Designing a nanobody against an Actinomycetes nucleic acid-binding protein

The target is a nucleic acid-binding protein from Actinomycetes, possibly one domain of it: MGAARYDLPEPDAFTRPYWAAAAEGRLLIRRCADCGRAHHYPREFCPYCWSERVGWEEASGRATLYTWSTVHRNDLPPFGERTPYTAAVVDLAEGPRMMTQVVECAEAELAAGMPLRVTFREGNPVFGPEGESRS

The starting nanobody, numbered sequentially along its chain, is: EVQLVESGGGVVQPGRSLRLSCAASGFSIGIYLMSWVRQAPGKGLEWIGDIYLHGVTEYNPSLKSLVTISRDDSTNTLYLQMNSLRAEDTAIYYCAKDTMTPSEYKILWGKGTLVTVSS

Predicted complex (target, then binder):
Amino acid sequence: MGAARYDLPEPDAFTRPYWAAAAEGRLLIRRCADCGRAHHYPREFCPYCWSERVGWEEASGRATLYTWSTVHRNDLPPFGERTPYTAAVVDLAEGPRMMTQVVECAEAELAAGMPLRVTFREGNPVFGPEGESRS
Amino acid sequence: EVQLVESGGGVVQPGRSLRLSCAASGFSIGIYLMSWVRQAPGKGLEWIGDIYLHGVTEYNPSLKSLVTISRDDSTNTLYLQMNSLRAEDTAIYYCAKDTMTPSEYKILWGKGTLVTVSS
């Protein structure tokens, strides 16, 4: 029986606002009302000052690329049909670090510190080069 | 099946060190955000730290000098090294995997491993 998970926060309740906003093309982050710092990975309390006064806030969608890796194999759904893809760590303009993907950029053109902007693929926030898009 | 199993807990004297393990199966830990979190008796959850791609880490500032998170991609195992243990480090320690995708809204948690720091 999964009794240990019964004692833990409900992850779906925690992330529901995030995914609802993502479906609307909006990236949410968590903002602490006590220390003012933001974080991305959802937690019940601020990872910096332990305040429980944490709320959702819409991020600008601007980021810089910190590091990346090309993933050639990932058997977990939905990724099995999406390889190769660029897994990445980005620094959001609001301060939080985020694990994500980089899209619309050739691997040879990736550079640490390059400006990125959020876009959405099947409701999932991913990042592409910040620049004009020629559609 | 996707699973996380923590181990390495037990009773330990103050001032000693302890290394916890989190064995992952069903996925590769090297390409996901992995976290350590703990819960002391009667308290809320306390974030210890995260590990990202290429071993990039972030730590709770209050614990940064006392803990180290690492992983071994070849054994698919996440580690938490804790040094200079104190009574207030008594807690259940959990590892977690970020599963934030539209098709799965859950953070995957392990069952936890108890660490008791007692003289």

All structures and binding effects here are computed, not measured, and may be mistaken.

1. What does His54Phe+Met100Phe+Lys106Phe do, placing aromatic rings in the binder's CDR2 and CDR3 loops? Prediction: It is predicted to weaken binding. The variant cannot be placed reliably on the target, so contacts offer no explanation. The starting design stays, with its His54 touching target Thr67 and hydrogen bonding to the backbone of target Trp68.

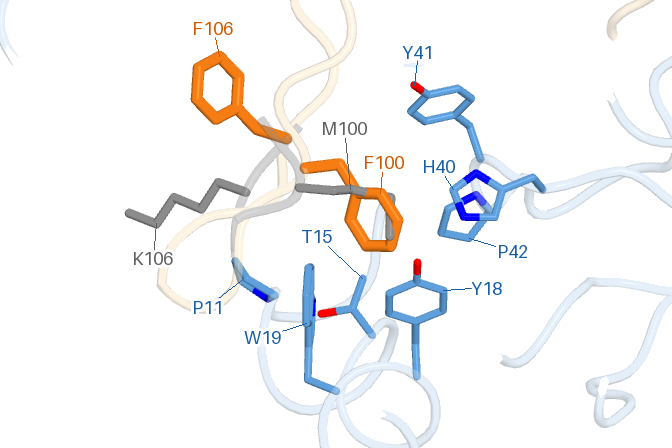
Met100Phe and Lys106Phe near target Pro11, Tyr18 and Trp19, with old side chains gray, new ones orange and target residues blue. Here and below, any dashes link polar atoms that lie close in one sampled model; only those that persist from model to model count as bonds in the text.

2. How does Leu53Ile+Met100Phe, in the same loops, fare? Prediction: Predicted binding is essentially unchanged, and neither mutation is kept. Binder Ile53 covers leucine's patch, including target Trp68, Val89 and Met99, and adds Thr67. Binder Phe100 meets target Tyr41, whereas methionine only grazes Tyr18, Trp19 and Asn124.

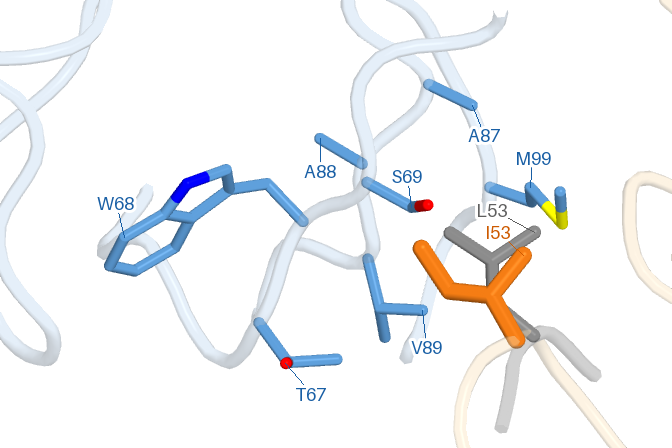
Leu53Ile beside target Thr67, Trp68, Val89 and Met99.

3. What if His54Leu+Asp98Phe+Met100Phe makes both loops more hydrophobic? Prediction: This is predicted to boost binding, and all three mutations carry forward. In a shifted pose, binder Phe100 nestles among target Thr15, Tyr18, Trp19, His40, Tyr41 and Pro42, a ring-rich site that plausibly suits it. Binder Phe98 keeps target Tyr41 and adds Arg43, while binder Leu54 trades histidine's hydrogen bond for packing along target Thr67, Trp68 and Ser69. No single mutation can take the credit.

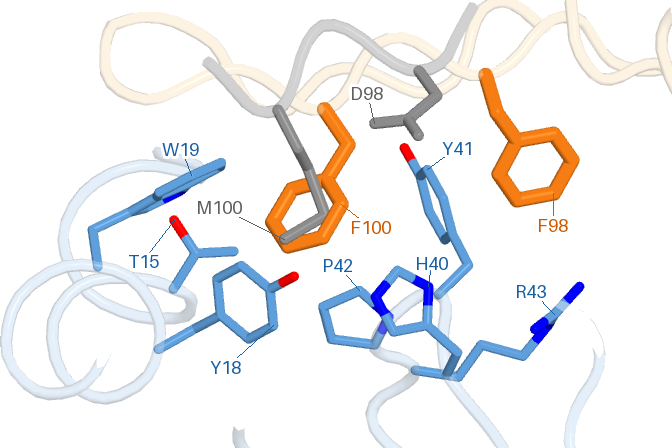
Met100Phe and Asp98Phe with target Tyr18, Trp19, Tyr41 and Arg43.

4. What follows from Leu33Gly+Phe100Trp, removing a CDR1 side chain and enlarging a CDR3 ring? Prediction: Predicted binding is reduced relative to the best design so far. Binder residue 33 loses target Tyr41, the pose moves, and binder Trp100 lies against target Phe79 and Gln101. Tryptophan may be too large for phenylalanine's site.

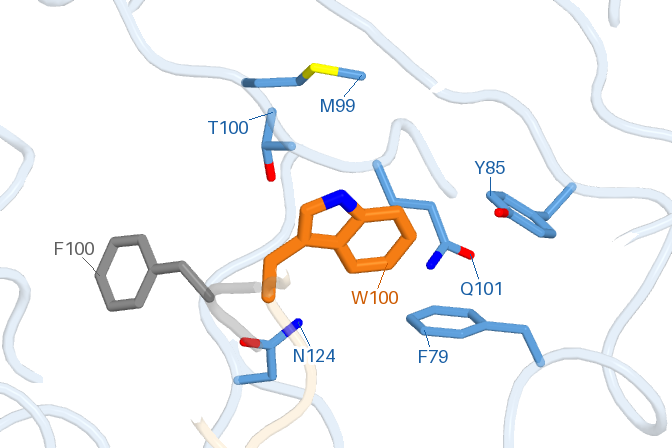
Phe100Trp near target Phe79, Gln101 and Asn124, with the old binder laid onto the new pose.

5. How do the flexible methionines of Tyr52Met+Pro102Met perform in CDR2 and CDR3? Prediction: They are predicted to strengthen binding, and both are kept. Binder Met52 retains tyrosine's contacts with target Arg97 and Met99 and adds Val89, perhaps by bending to fit that nonpolar surface. Binder Met102 touches target Trp19, as proline does, and also reaches Gly123.

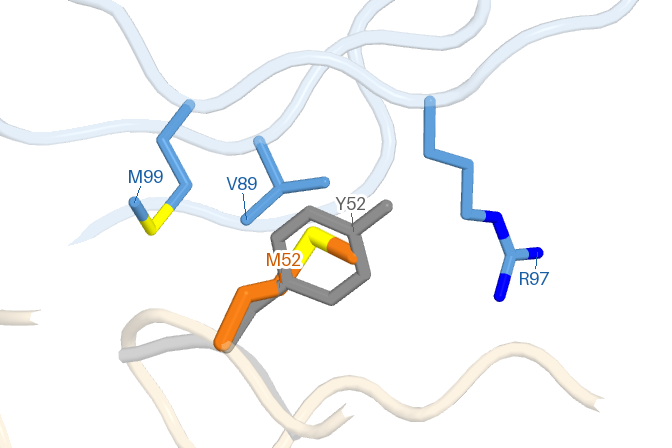
Tyr52Met with target Val89, Arg97 and Met99.

6. Does Thr101Ser+Met102Pro, which trims CDR3 side chains, make a difference? Prediction: It is predicted to be tolerated, without a gain, and is not adopted. Binder Ser101 preserves the backbone hydrogen bond to target Trp19, and proline gives up only target Gly123. This hints that binder Met52 matters more than Met102 in the previous trial.

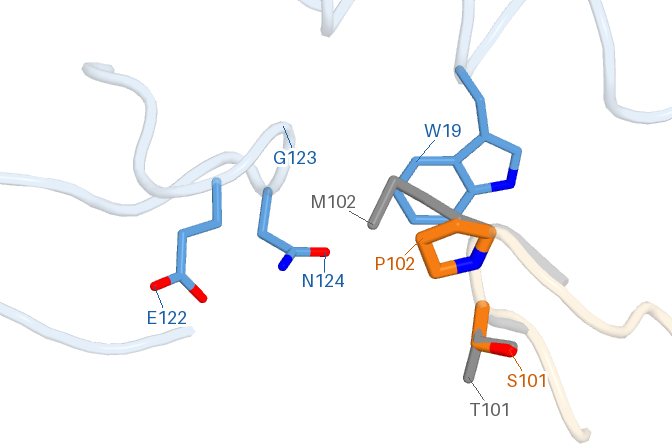
Met102Pro and Thr101Ser near target Trp19 and Gly123.

7. What about Leu53Trp+Phe100Val+Met102Tyr, redistributing bulk across CDR2 and CDR3? Prediction: The variant is inferior by the score. Binder Trp53 gains target Thr100 and a hydrogen bond to the backbone of target Ala88. However, binder Val100 retains only target Tyr41, and binder Thr101 loses its bond to target Trp19. The CDR3 losses may outweigh the CDR2 gains.

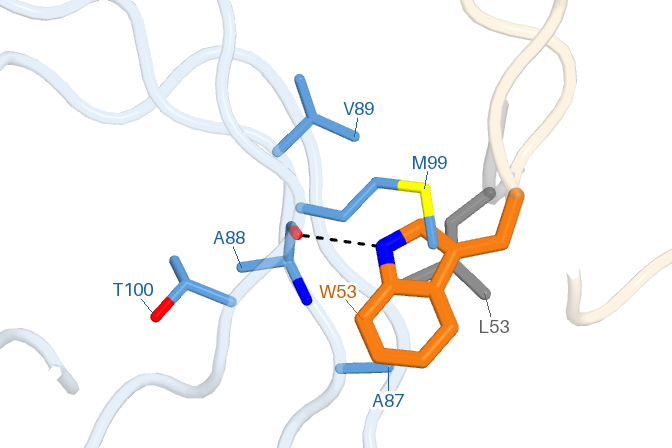
Leu53Trp beside target Ala87, Ala88, Met99 and Thr100.

8. What happens when Val56Asp+Tyr105Val adds a charge to CDR2 and takes a ring from CDR3? Prediction: The pair is predicted to be severely damaging. No dependable pose emerges, leaving the cause uncertain. Aspartate may suit valine's place against target Tyr66 and Val89 poorly, and the new valine cannot form tyrosine's side-chain hydrogen bond to the backbone of target Pro42.

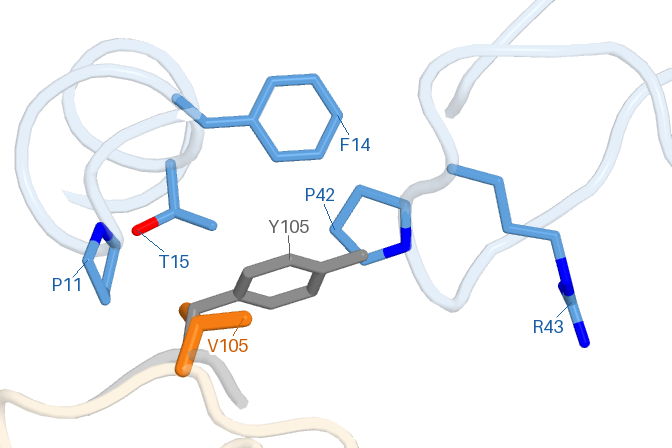
Tyr105Val near target Phe14, Thr15 and Pro42, with the variant laid onto the earlier pose.

9. How does CDR2 respond to Leu53Ile+Val56Pro? Prediction: Predicted binding is improved, and both mutations join the best design so far. Binder Pro56 keeps target Tyr66 and Val89 and exchanges Arg97 for Thr67. Binder Ile53 keeps only target Met99, but binder Leu54 picks up target Ala88, and binder Glu58 hydrogen bonds to the backbone of target Arg97. The pair may reshape the loop to seat its neighbors better.

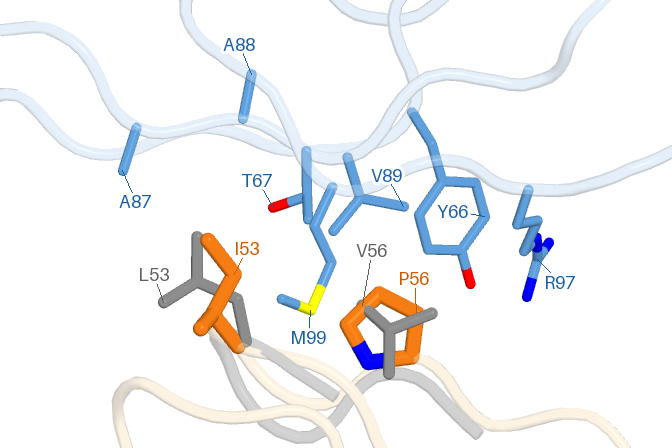
Val56Pro and Leu53Ile with target Tyr66, Thr67, Val89 and Met99.

10. Where does Ile53Leu+Leu54Gln+Phe100Leu lead, with a polar group in CDR2 and one less ring in CDR3? Prediction: It is predicted to diminish binding greatly. Binder Gln54 hydrogen bonds to the backbone of target Trp68 but loses Ala87 and Ala88, and binder Leu100 loses target Thr15. The bonds from binder Thr57 and Glu58 to target Arg97 also disappear, losses the new bond apparently cannot offset.

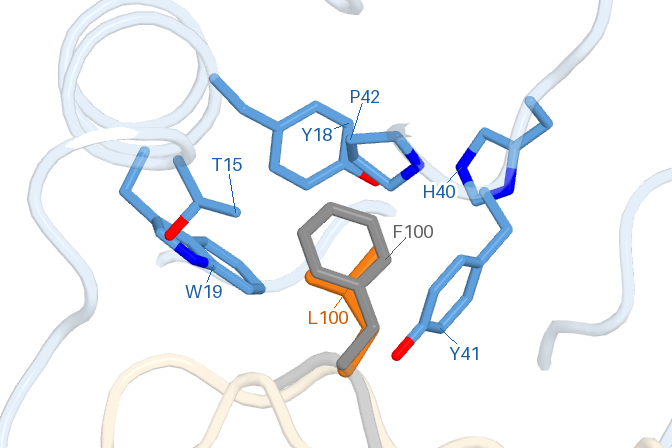
Phe100Leu among target Thr15, Tyr18, Trp19 and Tyr41.

11. What is the effect of Met52Tyr+Tyr105Thr, restoring a CDR2 tyrosine and removing one from CDR3? Prediction: It is predicted to weaken binding. Binder residue 52 loses target Val89. Binder Thr105 hydrogen bonds to target Thr15 but no longer reaches Phe14 or Pro42. Reduced nonpolar contact at either site could be responsible.

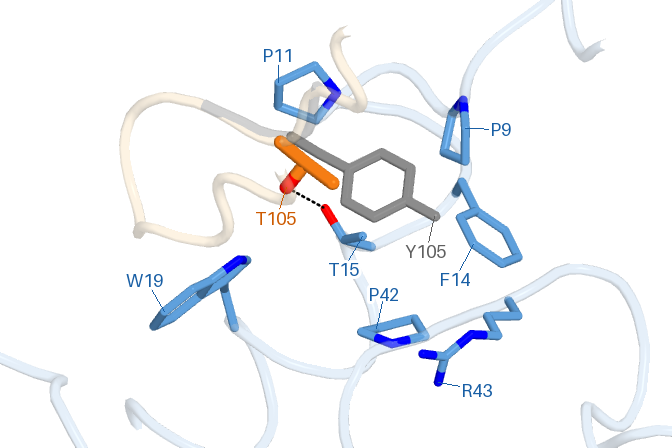
Tyr105Thr near target Pro11, Phe14, Thr15 and Pro42.

12. How does Gly30Ser+Phe100Met, in CDR1 and CDR3, compare? Prediction: It is inferior by the score. The contacts do not explain this: binder residue 30 has no lasting target partner either way, and methionine touches the same residues as phenylalanine. A flat, rigid ring may fit their aromatic surfaces better.

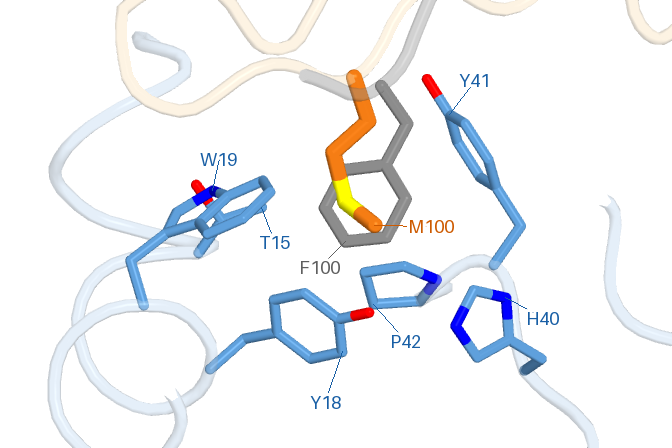
Phe100Met among target Tyr18, Trp19, Tyr41 and Pro42.

13. What comes of Ile31Asp+Met102Pro, with a charge in CDR1 and proline back in CDR3? Prediction: Predicted binding is about unchanged, and the best design so far stays. Binder residue 31 lets go of target Leu76, and binder residue 102 keeps target Trp19 but loses Gly123. Both lost contacts appear dispensable.

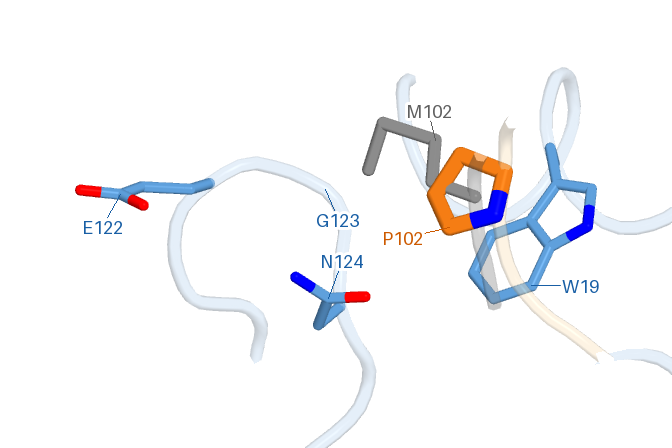
Met102Pro beside target Trp19 and Gly123.

14. What if Leu33Met+Pro56Gln+Phe100Ile alters all three CDRs? Prediction: Predicted binding is sharply reduced. The replaced side chains all make nonpolar contacts, including those of binder Leu33 with target Met99, binder Pro56 with target Tyr66, and binder Phe100 with target Trp19. The variant's placement is too uncertain to show which are lost.

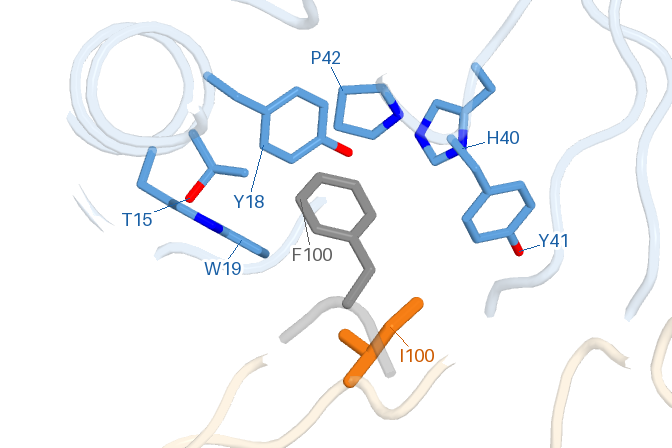
Phe100Ile near target Tyr18, Trp19 and Tyr41, with the variant laid onto the earlier pose.

15. How do the adjacent CDR3 mutations Phe100Met+Thr101Ile act together? Prediction: They are predicted to weaken binding substantially. Binder Ile101 contacts target Pro78 and Phe79, and its backbone bond to target Trp19 is gone. Binder Met100 loses target Thr15, and binder Met102 leaves target Trp19. The larger, nonpolar isoleucine may draw the loop out of position.

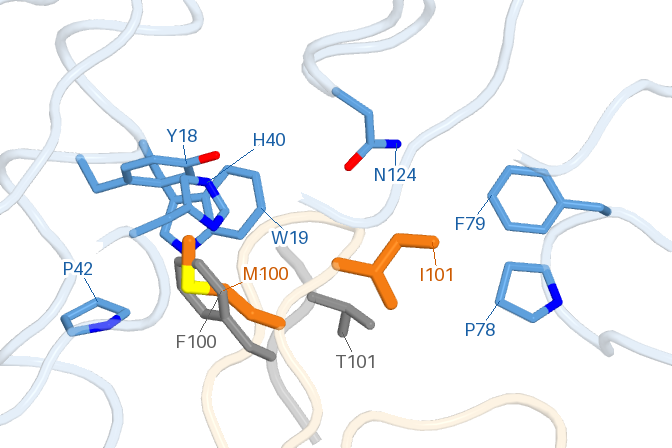
Phe100Met and Thr101Ile with target Trp19, Pro78 and Phe79.

16. What do the longer CDR2 side chains of Leu54Glu+Pro56Met bring? Prediction: The variant is far inferior by the score. The binder shifts, and its Glu54 hydrogen bonds to target Ser69 while losing Trp68, Ala87 and Ala88. Binder Met56 reaches target Arg97 but loses Thr67 and Val89. A charge is probably costly to bury in leucine's place.

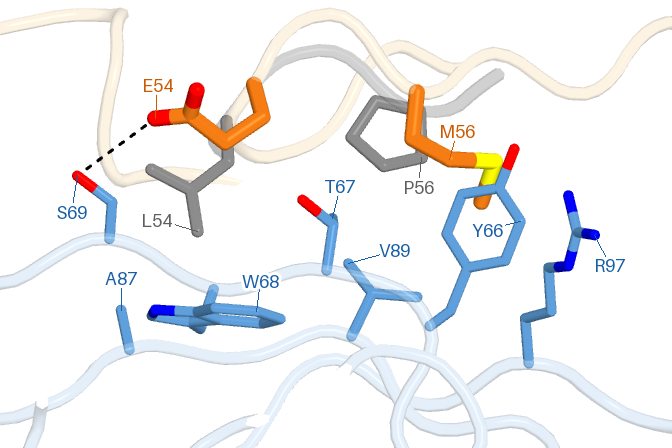
Leu54Glu and Pro56Met near target Tyr66, Thr67, Ser69 and Arg97.

17. How does Met52Ile+Phe100Trp+Thr101Phe fare, adding branching to CDR2 and bulk to CDR3? Prediction: It is predicted to be highly damaging. Crowding near target Trp19, where binder Phe100 and Thr101 normally sit, is plausible, but there is no trustworthy pose to confirm it.

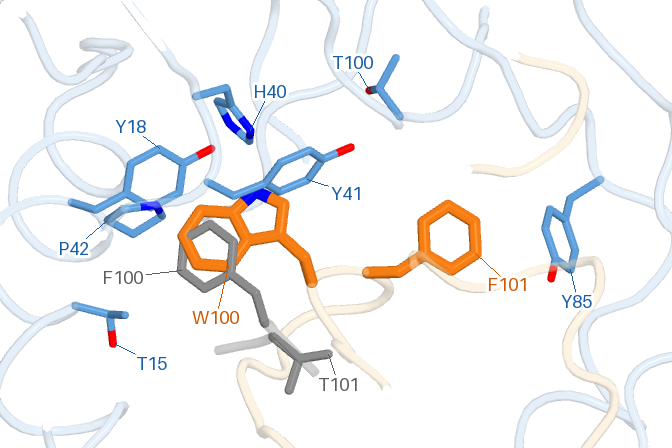
Phe100Trp and Thr101Phe near target Tyr18, His40, Tyr41 and Tyr85.

The best design overall comes from trial 9 and is far superior to the start by the score. It carries Tyr52Met+Leu53Ile+His54Leu+Val56Pro+Asp98Phe+Met100Phe+Pro102Met.

Its sequence is: EVQLVESGGGVVQPGRSLRLSCAASGFSIGIYLMSWVRQAPGKGLEWIGDIMILGPTEYNPSLKSLVTISRDDSTNTLYLQMNSLRAEDTAIYYCAKFTFTMSEYKILWGKGTLVTVSS

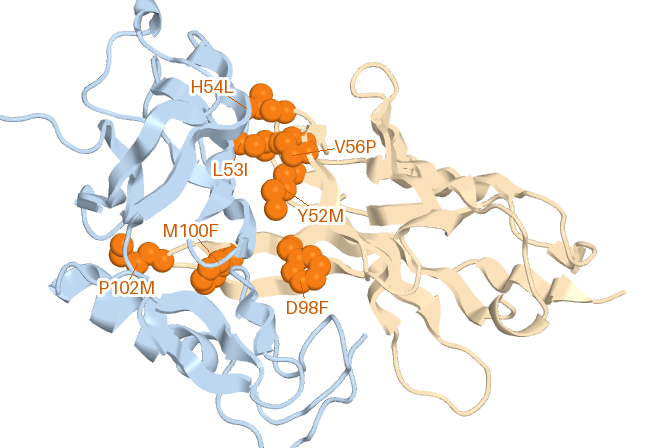
The final complex, with the target pale blue, the binder pale orange and side chains that differ from the start as orange spheres.

The predictions favor a binder that covers two largely hydrophobic patches. In CDR3, they favor Phe100 against target Tyr18, Trp19, Tyr41 and Pro42, with Phe98 beside target Arg43 and Tyr105 reaching target Phe14 and Pro42. Threonine or serine at binder position 101 preserves the backbone bond to target Trp19.

In CDR2, they favor nonpolar, nonaromatic side chains, namely Met52, Ile53, Leu54 and Pro56, across the target strands bearing Tyr66, Trp68, Val89 and Met99. Polar contacts flank this patch: binder Asp50 forms a salt bridge with target Arg43, and binder Thr57 and Glu58 hydrogen bond to target Arg97.

Binder positions 31 and 102 appear more forgiving. Although the evidence comes from combined mutations, the predictions favor avoiding replacements for binder Phe100, bulky nonpolar residues at 101, small residues at 105, and acidic residues or glutamine at 54 and 56.